# Mutating a minibinder against a Centruroides inhibitor-like protein

The target is an inducible metalloproteinase inhibitor protein-like sequence from Centruroides, possibly a single domain of the protein.

Target sequence: MKLLIKSQLLLIFFVFIEGKPANVSVCSDPNEEFRLTGCEKQCSENIPEHCNGPRCMCKWDFARKGKKCVALKDCVRQFCTDPNAKFNSASGGERLCMSYGGIVYFDSFVPIPSCDCKPGYLHNCSLYNKCITEKECKNRMENPIKCF

Starting binder: MTERERRRARVVEDMRSIFRRIRRRFDYLLTEEGRELLEETGKFLRVRFDYGGKSAVYPFPVPPSTFNFDPEELEAFYERMVRAFADFFLENVL

Predicted structure:
């Protein structure tokens, strides 16, 4: 109860405070916000993160491309080039094949842009734009690979 | 280093990599919209593992609606989840 009450009060106050955005004139890109800590997505293959605050960082649904913040969905679409994958602007889940052939499924009610592998395929480790067959994944049980 | 220790180390690295991917969905909770959705629905992330005919569902710790969303606290929370995630997998799936 104390934790729930504290969080609800903080959410109400932080929502009101956060309704006044970090000074946009302080950050050079309107899709940026100043952060003391946290991570910024990069618009490059596999959407890596840089967690080197404090600084102006791209908002959560944007990614850094040069000096600009571009929409994350456009960035993901750009790198969704595997013929066995299809861009999904609001993905609710993914299937990944681990280095030893285990399969991780996760479902979430937090949709994000994703490069989804088509039926019969799995993400190669945690790579965004690489899909492998279920057969190749099973083969890893006998011939493990090294994921990054 | 034994083969068992090598396998464990590889499993831990896999789980870190997977967790970084899961973390992207948690970034949505840094937004007003994401917090409202979590409060409205109470819905959670499900993670399931399949390996060699064995299957287990990880009881993924739900970020509570009372979670302060301070980036430093989030980072500490993520680190704890990576450790628990790997331990769960090694105990229940492998």
């Amino acid at each position: 109860m104390k934790l729930l009450i504290k969080s609800q009060l903080l959410l109400i106050f932080f929502v009101f405070i956060e309704g006044k955005p970090a000074n946009v004139s302080v950050c050079s890109d309107p899709n940026e916000e100043f952060r003391l800590t946290g991570c910024e997505k990069q618009c490059s293959e596999n959407i890596p993160e840089h967690c080197n605050g404090p600084r102006c960082m791209c908002k959560w649904d944007f990614a850094r491309k040069g000096k600009k913040c571009v929409a994350l969905k456009d960035c993901v679409r750009q790198f969704c080039t595997d013929p066995n994958a299809k861009f999904n602007s609001a993905s609710g889940g993914e299937r990944l094949c681990m280095s030893y052939g285990g399969i991780v499924y996760f479902d979430s009610f937090v949709p994000i842009p994703s490069c989804d592998c088509k039926p019969g395929y799995l993400h190669n480790c945690s790579l965004y734009n690489k899909c492998i067959t279920e057969k190749e994944c099973k083969n890893r049980m006998e011939n493990p690979i090294k994921c990054f | 280093m034994t083969e068992r220790e090598r396998r464990r180390a590889r499993v831990v690295e896999d789980m870190r990599s997977i967790f970084r991917r899961i973390r992207r969905r948690f970034d949505y909770l840094l937004t007003e919209e994401g917090r409202e959705l979590l409060e409205e629905t109470g819905k959670f992330l499900r993670v399931r593992f399949d390996y060699g005919g064995k299957s287990a569902v990880y009881p993924f710790p739900v970020p509570p609606s009372t979670f302060n969303f301070d980036p430093e606290e989030l980072e500490a929370f993520y680190e704890r989840m990576v450790r628990a995630f790997a331990d769960f997998f090694l105990e229940n799936v492998l």

Every structure and outcome here was computed rather than measured at the bench.

## D27->E, F49->L and F69->V

In the starting binder, D27 formed a salt bridge with target K41, F49 in the strand rested against target V104, and F69 had no lasting contact. Together, the mutations were predicted to be tolerated, and the parent sequence stayed. L49 still reached V104, while E27 and V69 made no stable contact, suggesting that the K41 bridge was dispensable here.

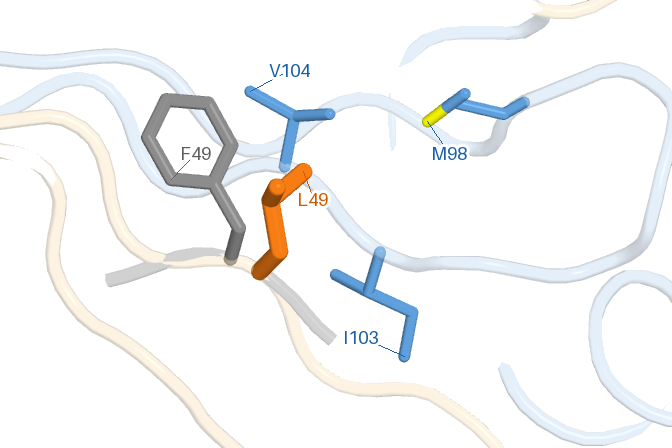
F49->L beside target M98, I103 and V104, with the old side chain gray, the new one orange and target residues blue. Each close-up shows one of several predicted models, with close polar atoms joined by dashes; the text counts only contacts that most of the models share.

## S17->V, I22->M and Y28->F

On the first helix, S17 hydrogen-bonded to target S126, I22 touched target F106, and Y28 lay against target W60 and V110. This variant was predicted to bind more tightly and became the parent sequence. M22 and F28 kept their predecessors' partners, while V17 nestled against target C125, S126, L127 and F148. That largely nonpolar patch plausibly suits valine, although no mutation was tested separately.

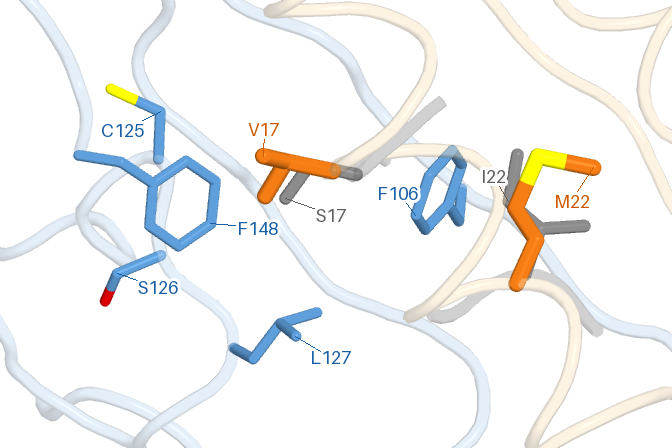
S17->V and I22->M with target F106, C125, S126, L127 and F148.

## D14->Y

D14, in the first helix, touched target M98 and hydrogen-bonded to both the backbone and side chain of target S99. Tyrosine was predicted to be harmful and was dropped. It met target M98 and V104, but its S99 bonds were gone and the binder shifted. A short polar side chain probably anchors this spot better than a bulky ring.

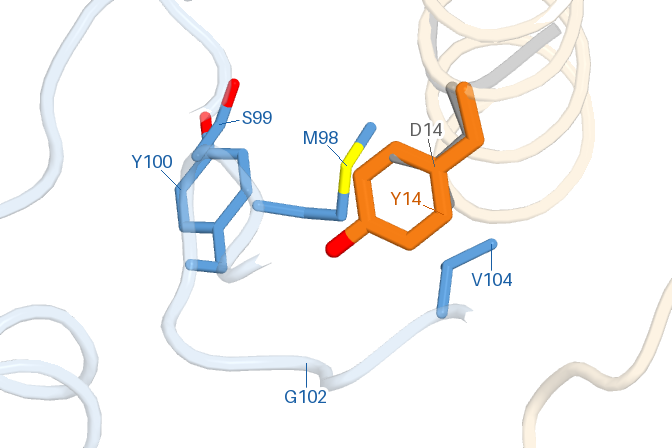
D14->Y near target M98, S99 and V104, with the old binder laid onto the new pose.

## R25->Y, L30->A and F44->L

R25 bonded to the backbone of target S91 and touched target G93, S108 and I112. L30 met target T37, and loop residue F44 shared a backbone hydrogen bond with target F109. Predicted binding was weaker, so the parent sequence stood. Y25 lay against target S108, V110 and I112 without the S91 bond, A30 lost contact, and L44 only grazed the target. Any of these losses could have contributed.

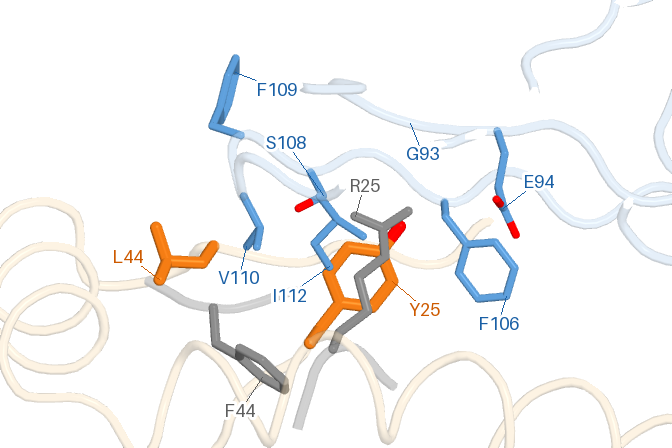
R25->Y and F44->L near target S108, F109, V110 and I112.

## D50->M

D50, in the binder's strand, paired its backbone with target I103 and touched target Y105. The mutation was predicted to be harmless but was not kept. M50 preserved the backbone bond and leaned on I103 instead of Y105, perhaps an even exchange.

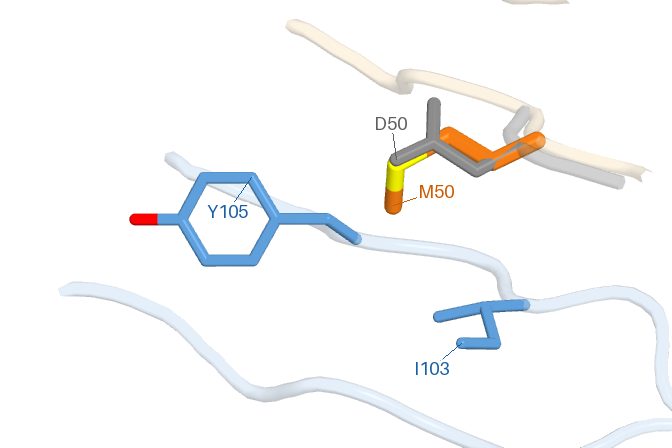
D50->M with target I103 and Y105.

## L45->P and D50->E

L45, just before the strand, touched target S108, while D50 sat by target I103 and Y105. The pair was predicted to be advantageous and entered the parent sequence. P45 contacted target F106 as well as S108, and E50 kept its backbone pairing while adding a hydrogen bond to Y105. Glutamate's extra reach may have allowed that bond, and proline may have stiffened the loop, but this variant cannot divide the credit.

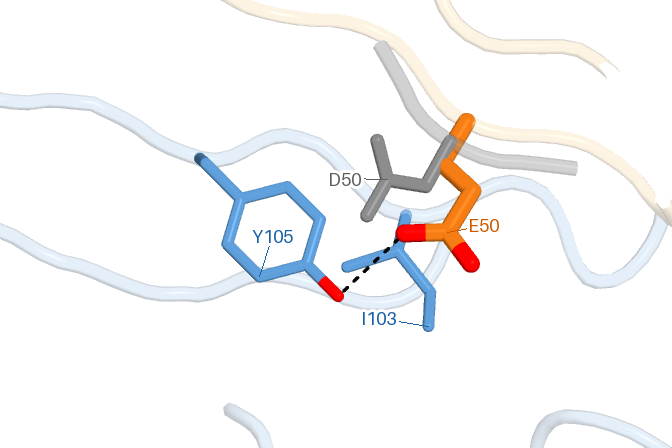
D50->E with target I103 and Y105.

## D14->E, R25->N and P45->L

D14 held target S99, and P45 touched target F106 and S108. R25 hydrogen-bonded to target S91, S108 and V110 and formed a salt bridge with target E94. The variant was predicted to bind far more weakly and was discarded. The binder shifted, E14 lost the bond to the S99 backbone, and L45 moved to target F109. N25 only brushed the target and was probably too short to replace arginine, though all three mutations may have mattered.

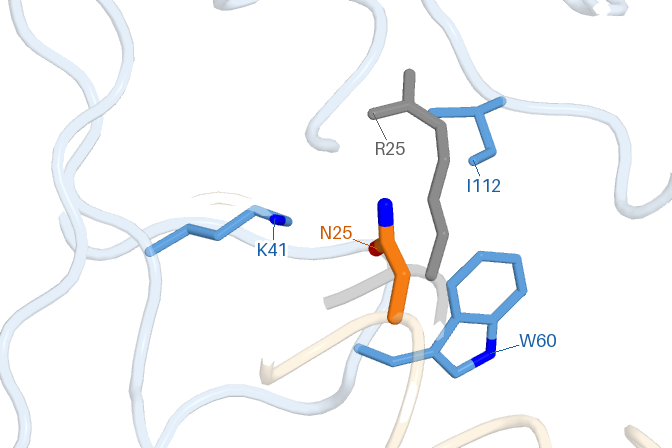
R25->N near target K41, W60 and I112, with the old binder laid onto the new pose.

## E50->I

E50 paired with the backbone of target I103 and hydrogen-bonded to target Y105. Isoleucine was predicted to be damaging and was rejected. I50 retained only the backbone pairing. Since methionine had matched aspartate, which also lacked the Y105 bond, the cost probably came from losing that bond rather than from nonpolar character itself.

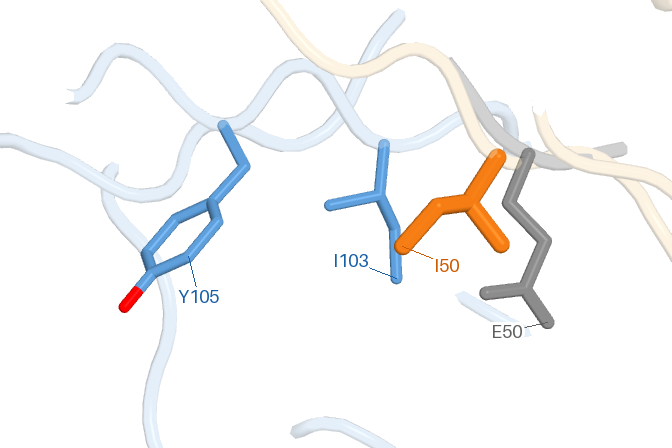
E50->I with target I103 and Y105.

## R10->D and E75->D

R10, early in the first helix, touched target Y100 and bonded to the backbone of target I145. E75, in the third helix, skimmed target C39 and C51. Predicted binding hardly changed, and neither mutation was retained. D75 made no lasting contact, while D10 hydrogen-bonded to Y100 and formed a salt bridge with target K146. New partners may have compensated for the old one.

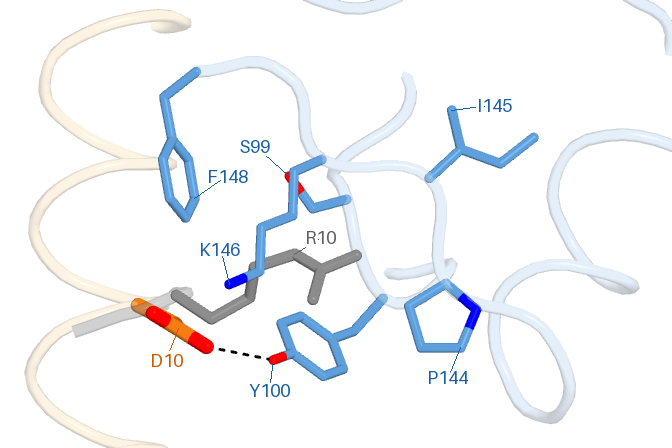
R10->D near target Y100, I145, K146 and F148.

## R10->Y, M15->L and R24->W

R10 met target Y100 and I145, and M15 touched target M98. R24 lay against target K41 and I112 and bonded to the backbone of target P113. This combination was predicted to be harmful and was set aside. The new residues kept the contacts with Y100, M98, K41 and I112, but both backbone bonds disappeared. The aromatic rings apparently offered little in return, though no single mutation can be blamed.

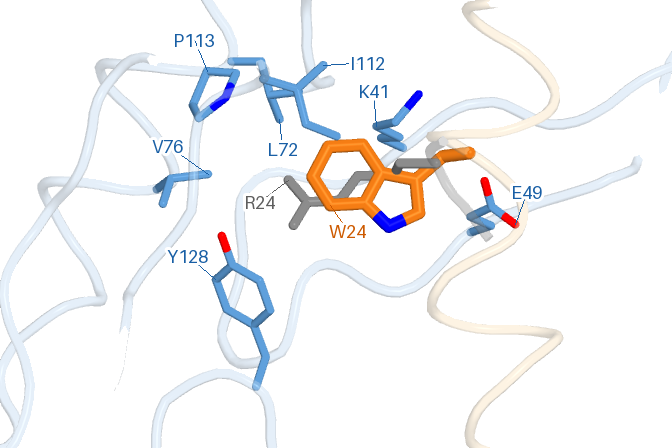
R24->W near target K41, I112 and P113.

## R21->E, R23->Q and R25->E

Along the first helix, R21 and R25 formed salt bridges with target E94, and R23 with target E49. Replacing all three was predicted to be severely damaging, and the parent sequence remained. The binder shifted, E21 bonded to target S126, and Q23 and E25 made only glancing contacts. Removing so much positive charge opposite target glutamates was a likely cause.

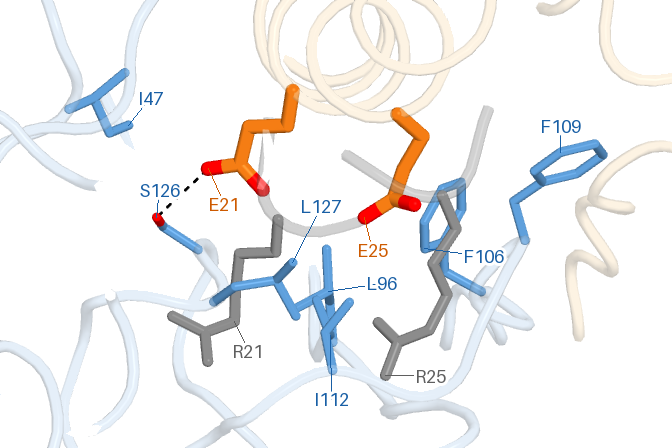
R25->E and R21->E among target L96, F106, I112, S126 and L127.

## F49->W and E75->G

F49 rested on target V104, and E75 had only marginal contact with target C39 and C51. A much weaker predicted interaction ruled this variant out. W49 reached target M98 as well as V104, but binder M15 lost M98, and G75 had no stable partner. Tryptophan may have crowded the site, or glycine may have loosened the third helix; the contacts do not settle it.

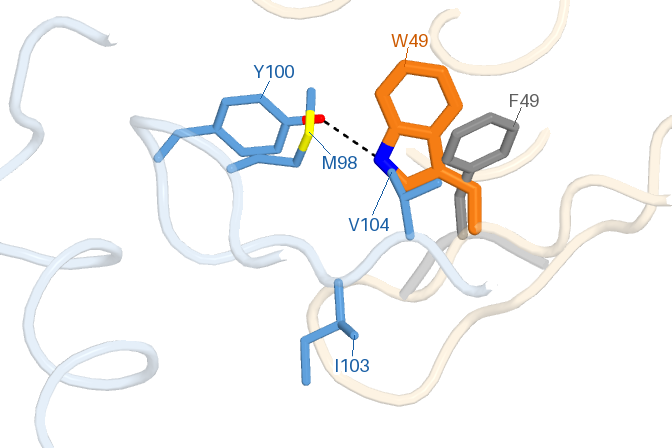
F49->W beside target M98, Y100, I103 and V104.

## F28->Y and R48->P

F28 lay against target W60 and V110, while strand residue R48 touched target Y105 and paired with its backbone. The variant was predicted to bind much more weakly and was not kept. Y28 retained both partners, but P48 lost the pairing and the binder shifted. Proline is the likelier cause, because it lacks the backbone NH used in strand pairing and tyrosine had occupied position 28 originally.

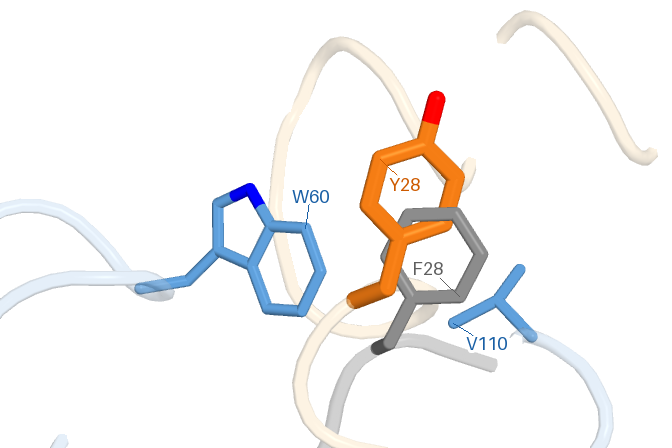
F28->Y with target W60 and V110.

## R20->H

R20, in the first helix, only grazed target L127. Histidine was predicted to be tolerated, leaving the parent sequence unchanged. H20 sat more fully against L127, but that contact apparently added little.

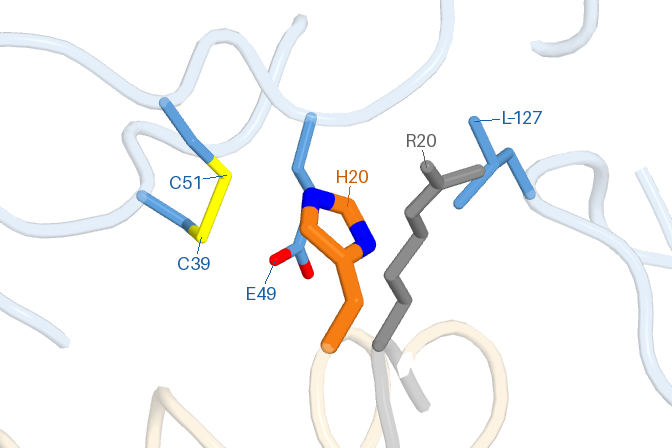
R20->H near target C39, E49, C51 and L127.

## R21->E

Besides its salt bridge with target E94, R21 touched target L96 and hydrogen-bonded to target H123 and N129. Even alone, this charge reversal was predicted to be very harmful, and it was rejected. E21 instead touched target F106 and L127 and bonded to target S126. Arginine's length, charge and hydrogen-bond donors probably all suit this site.

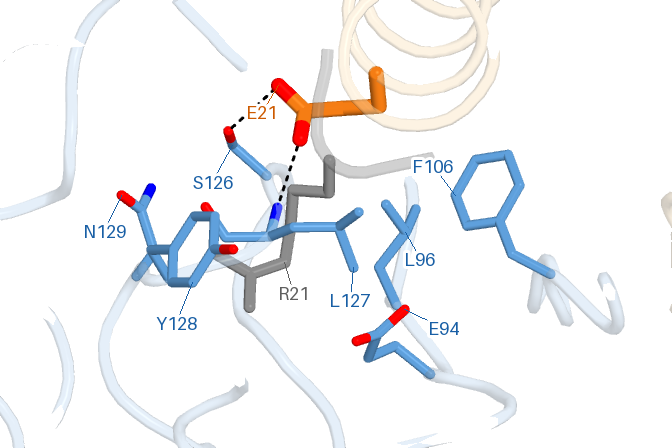
R21->E near target E94, L96, F106, S126, L127 and N129.

## R23->D

R23 lay against target E49 and formed a salt bridge with it. Predicted binding fell sharply, so arginine stayed. D23 had no lasting target contact, and its negative charge may have been repelled by E49.

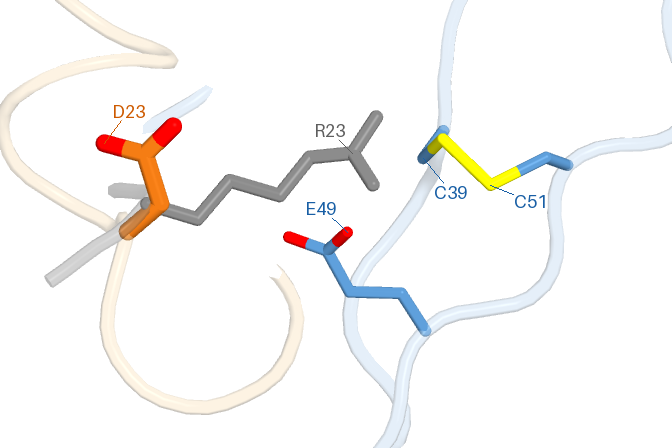
R23->D near target C39, E49 and C51.

## R10->M and Y51->R

R10 met target Y100 and I145, while Y51, in the strand, covered target Y100, G101, G102 and M141. The mutations were predicted to be neutral and were not carried forward. M10 touched target S99, Y100 and F148. R51 bonded to the Y100 backbone and kept tyrosine's other partners, suggesting that a long side chain could stand in for the ring.

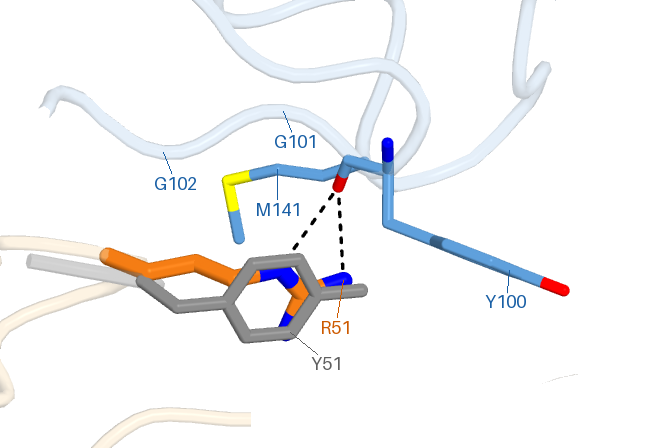
Y51->R with target Y100, G101, G102 and M141.

## R24->E

R24 bonded to the backbone of target P113 and lay against target I112 and the positively charged K41. Glutamate was predicted to be helpful and joined the parent sequence. E24 formed a salt bridge with K41, kept I112 and added target W60. Turning a like-charge pairing into an attraction probably outweighed the lost backbone bond.

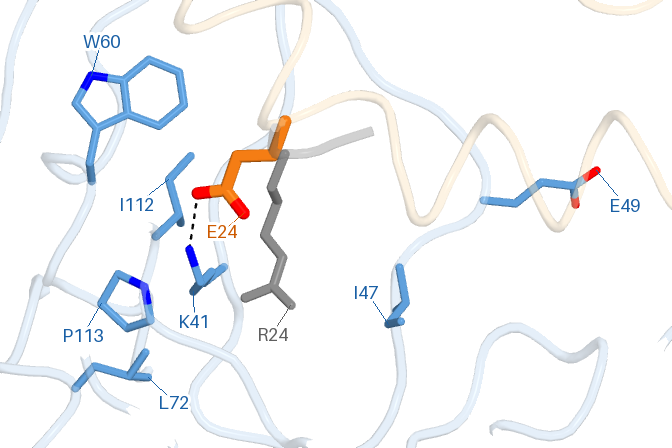
R24->E near target K41, W60, I112 and P113.

## What the target wants from a binder

The best design carried S17->V, I22->M, R24->E, Y28->F, L45->P and D50->E. It was predicted to bind far more tightly than the starting binder, with a confidently modelled interface.

Final sequence: MTERERRRARVVEDMRVIFRRMRERFDFLLTEEGRELLEETGKFPRVRFEYGGKSAVYPFPVPPSTFNFDPEELEAFYERMVRAFADFFLENVL

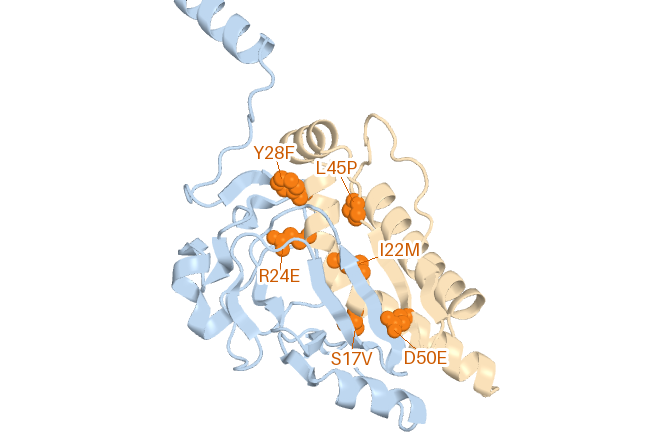
The final complex, with the target pale blue, the binder pale orange and side chains that differ from the start as orange spheres.

The predictions favor a helix whose charges match their local partners: arginine at binder position 21 for target E94, arginine at 23, and glutamate at 24 for target K41. R23 touched only target C51 in the final model, so its value may extend beyond the E49 salt bridge. Short, polar D14 suits target S99. R25 also seems worth keeping for its hydrogen bonds to target S91, S108 and V110, although it was never changed alone.

Nonpolar side chains appear to suit binder position 17 near target L127 and F148, positions 22 and 45 near target F106, and position 28 near target W60, though these were tested only in combinations. The binder's strand should keep its backbone pairing with target I103, Y105 and D107, with glutamate at 50 to hydrogen-bond to Y105. Binder positions 10, 20 and 51 allowed some substitution.

The predictions argue against acidic residues at binder positions 21 and 23, tyrosine at 14 and isoleucine at 50. Less certainly, they also disfavor proline at 48, and tryptophan at 49 combined with glycine at 75.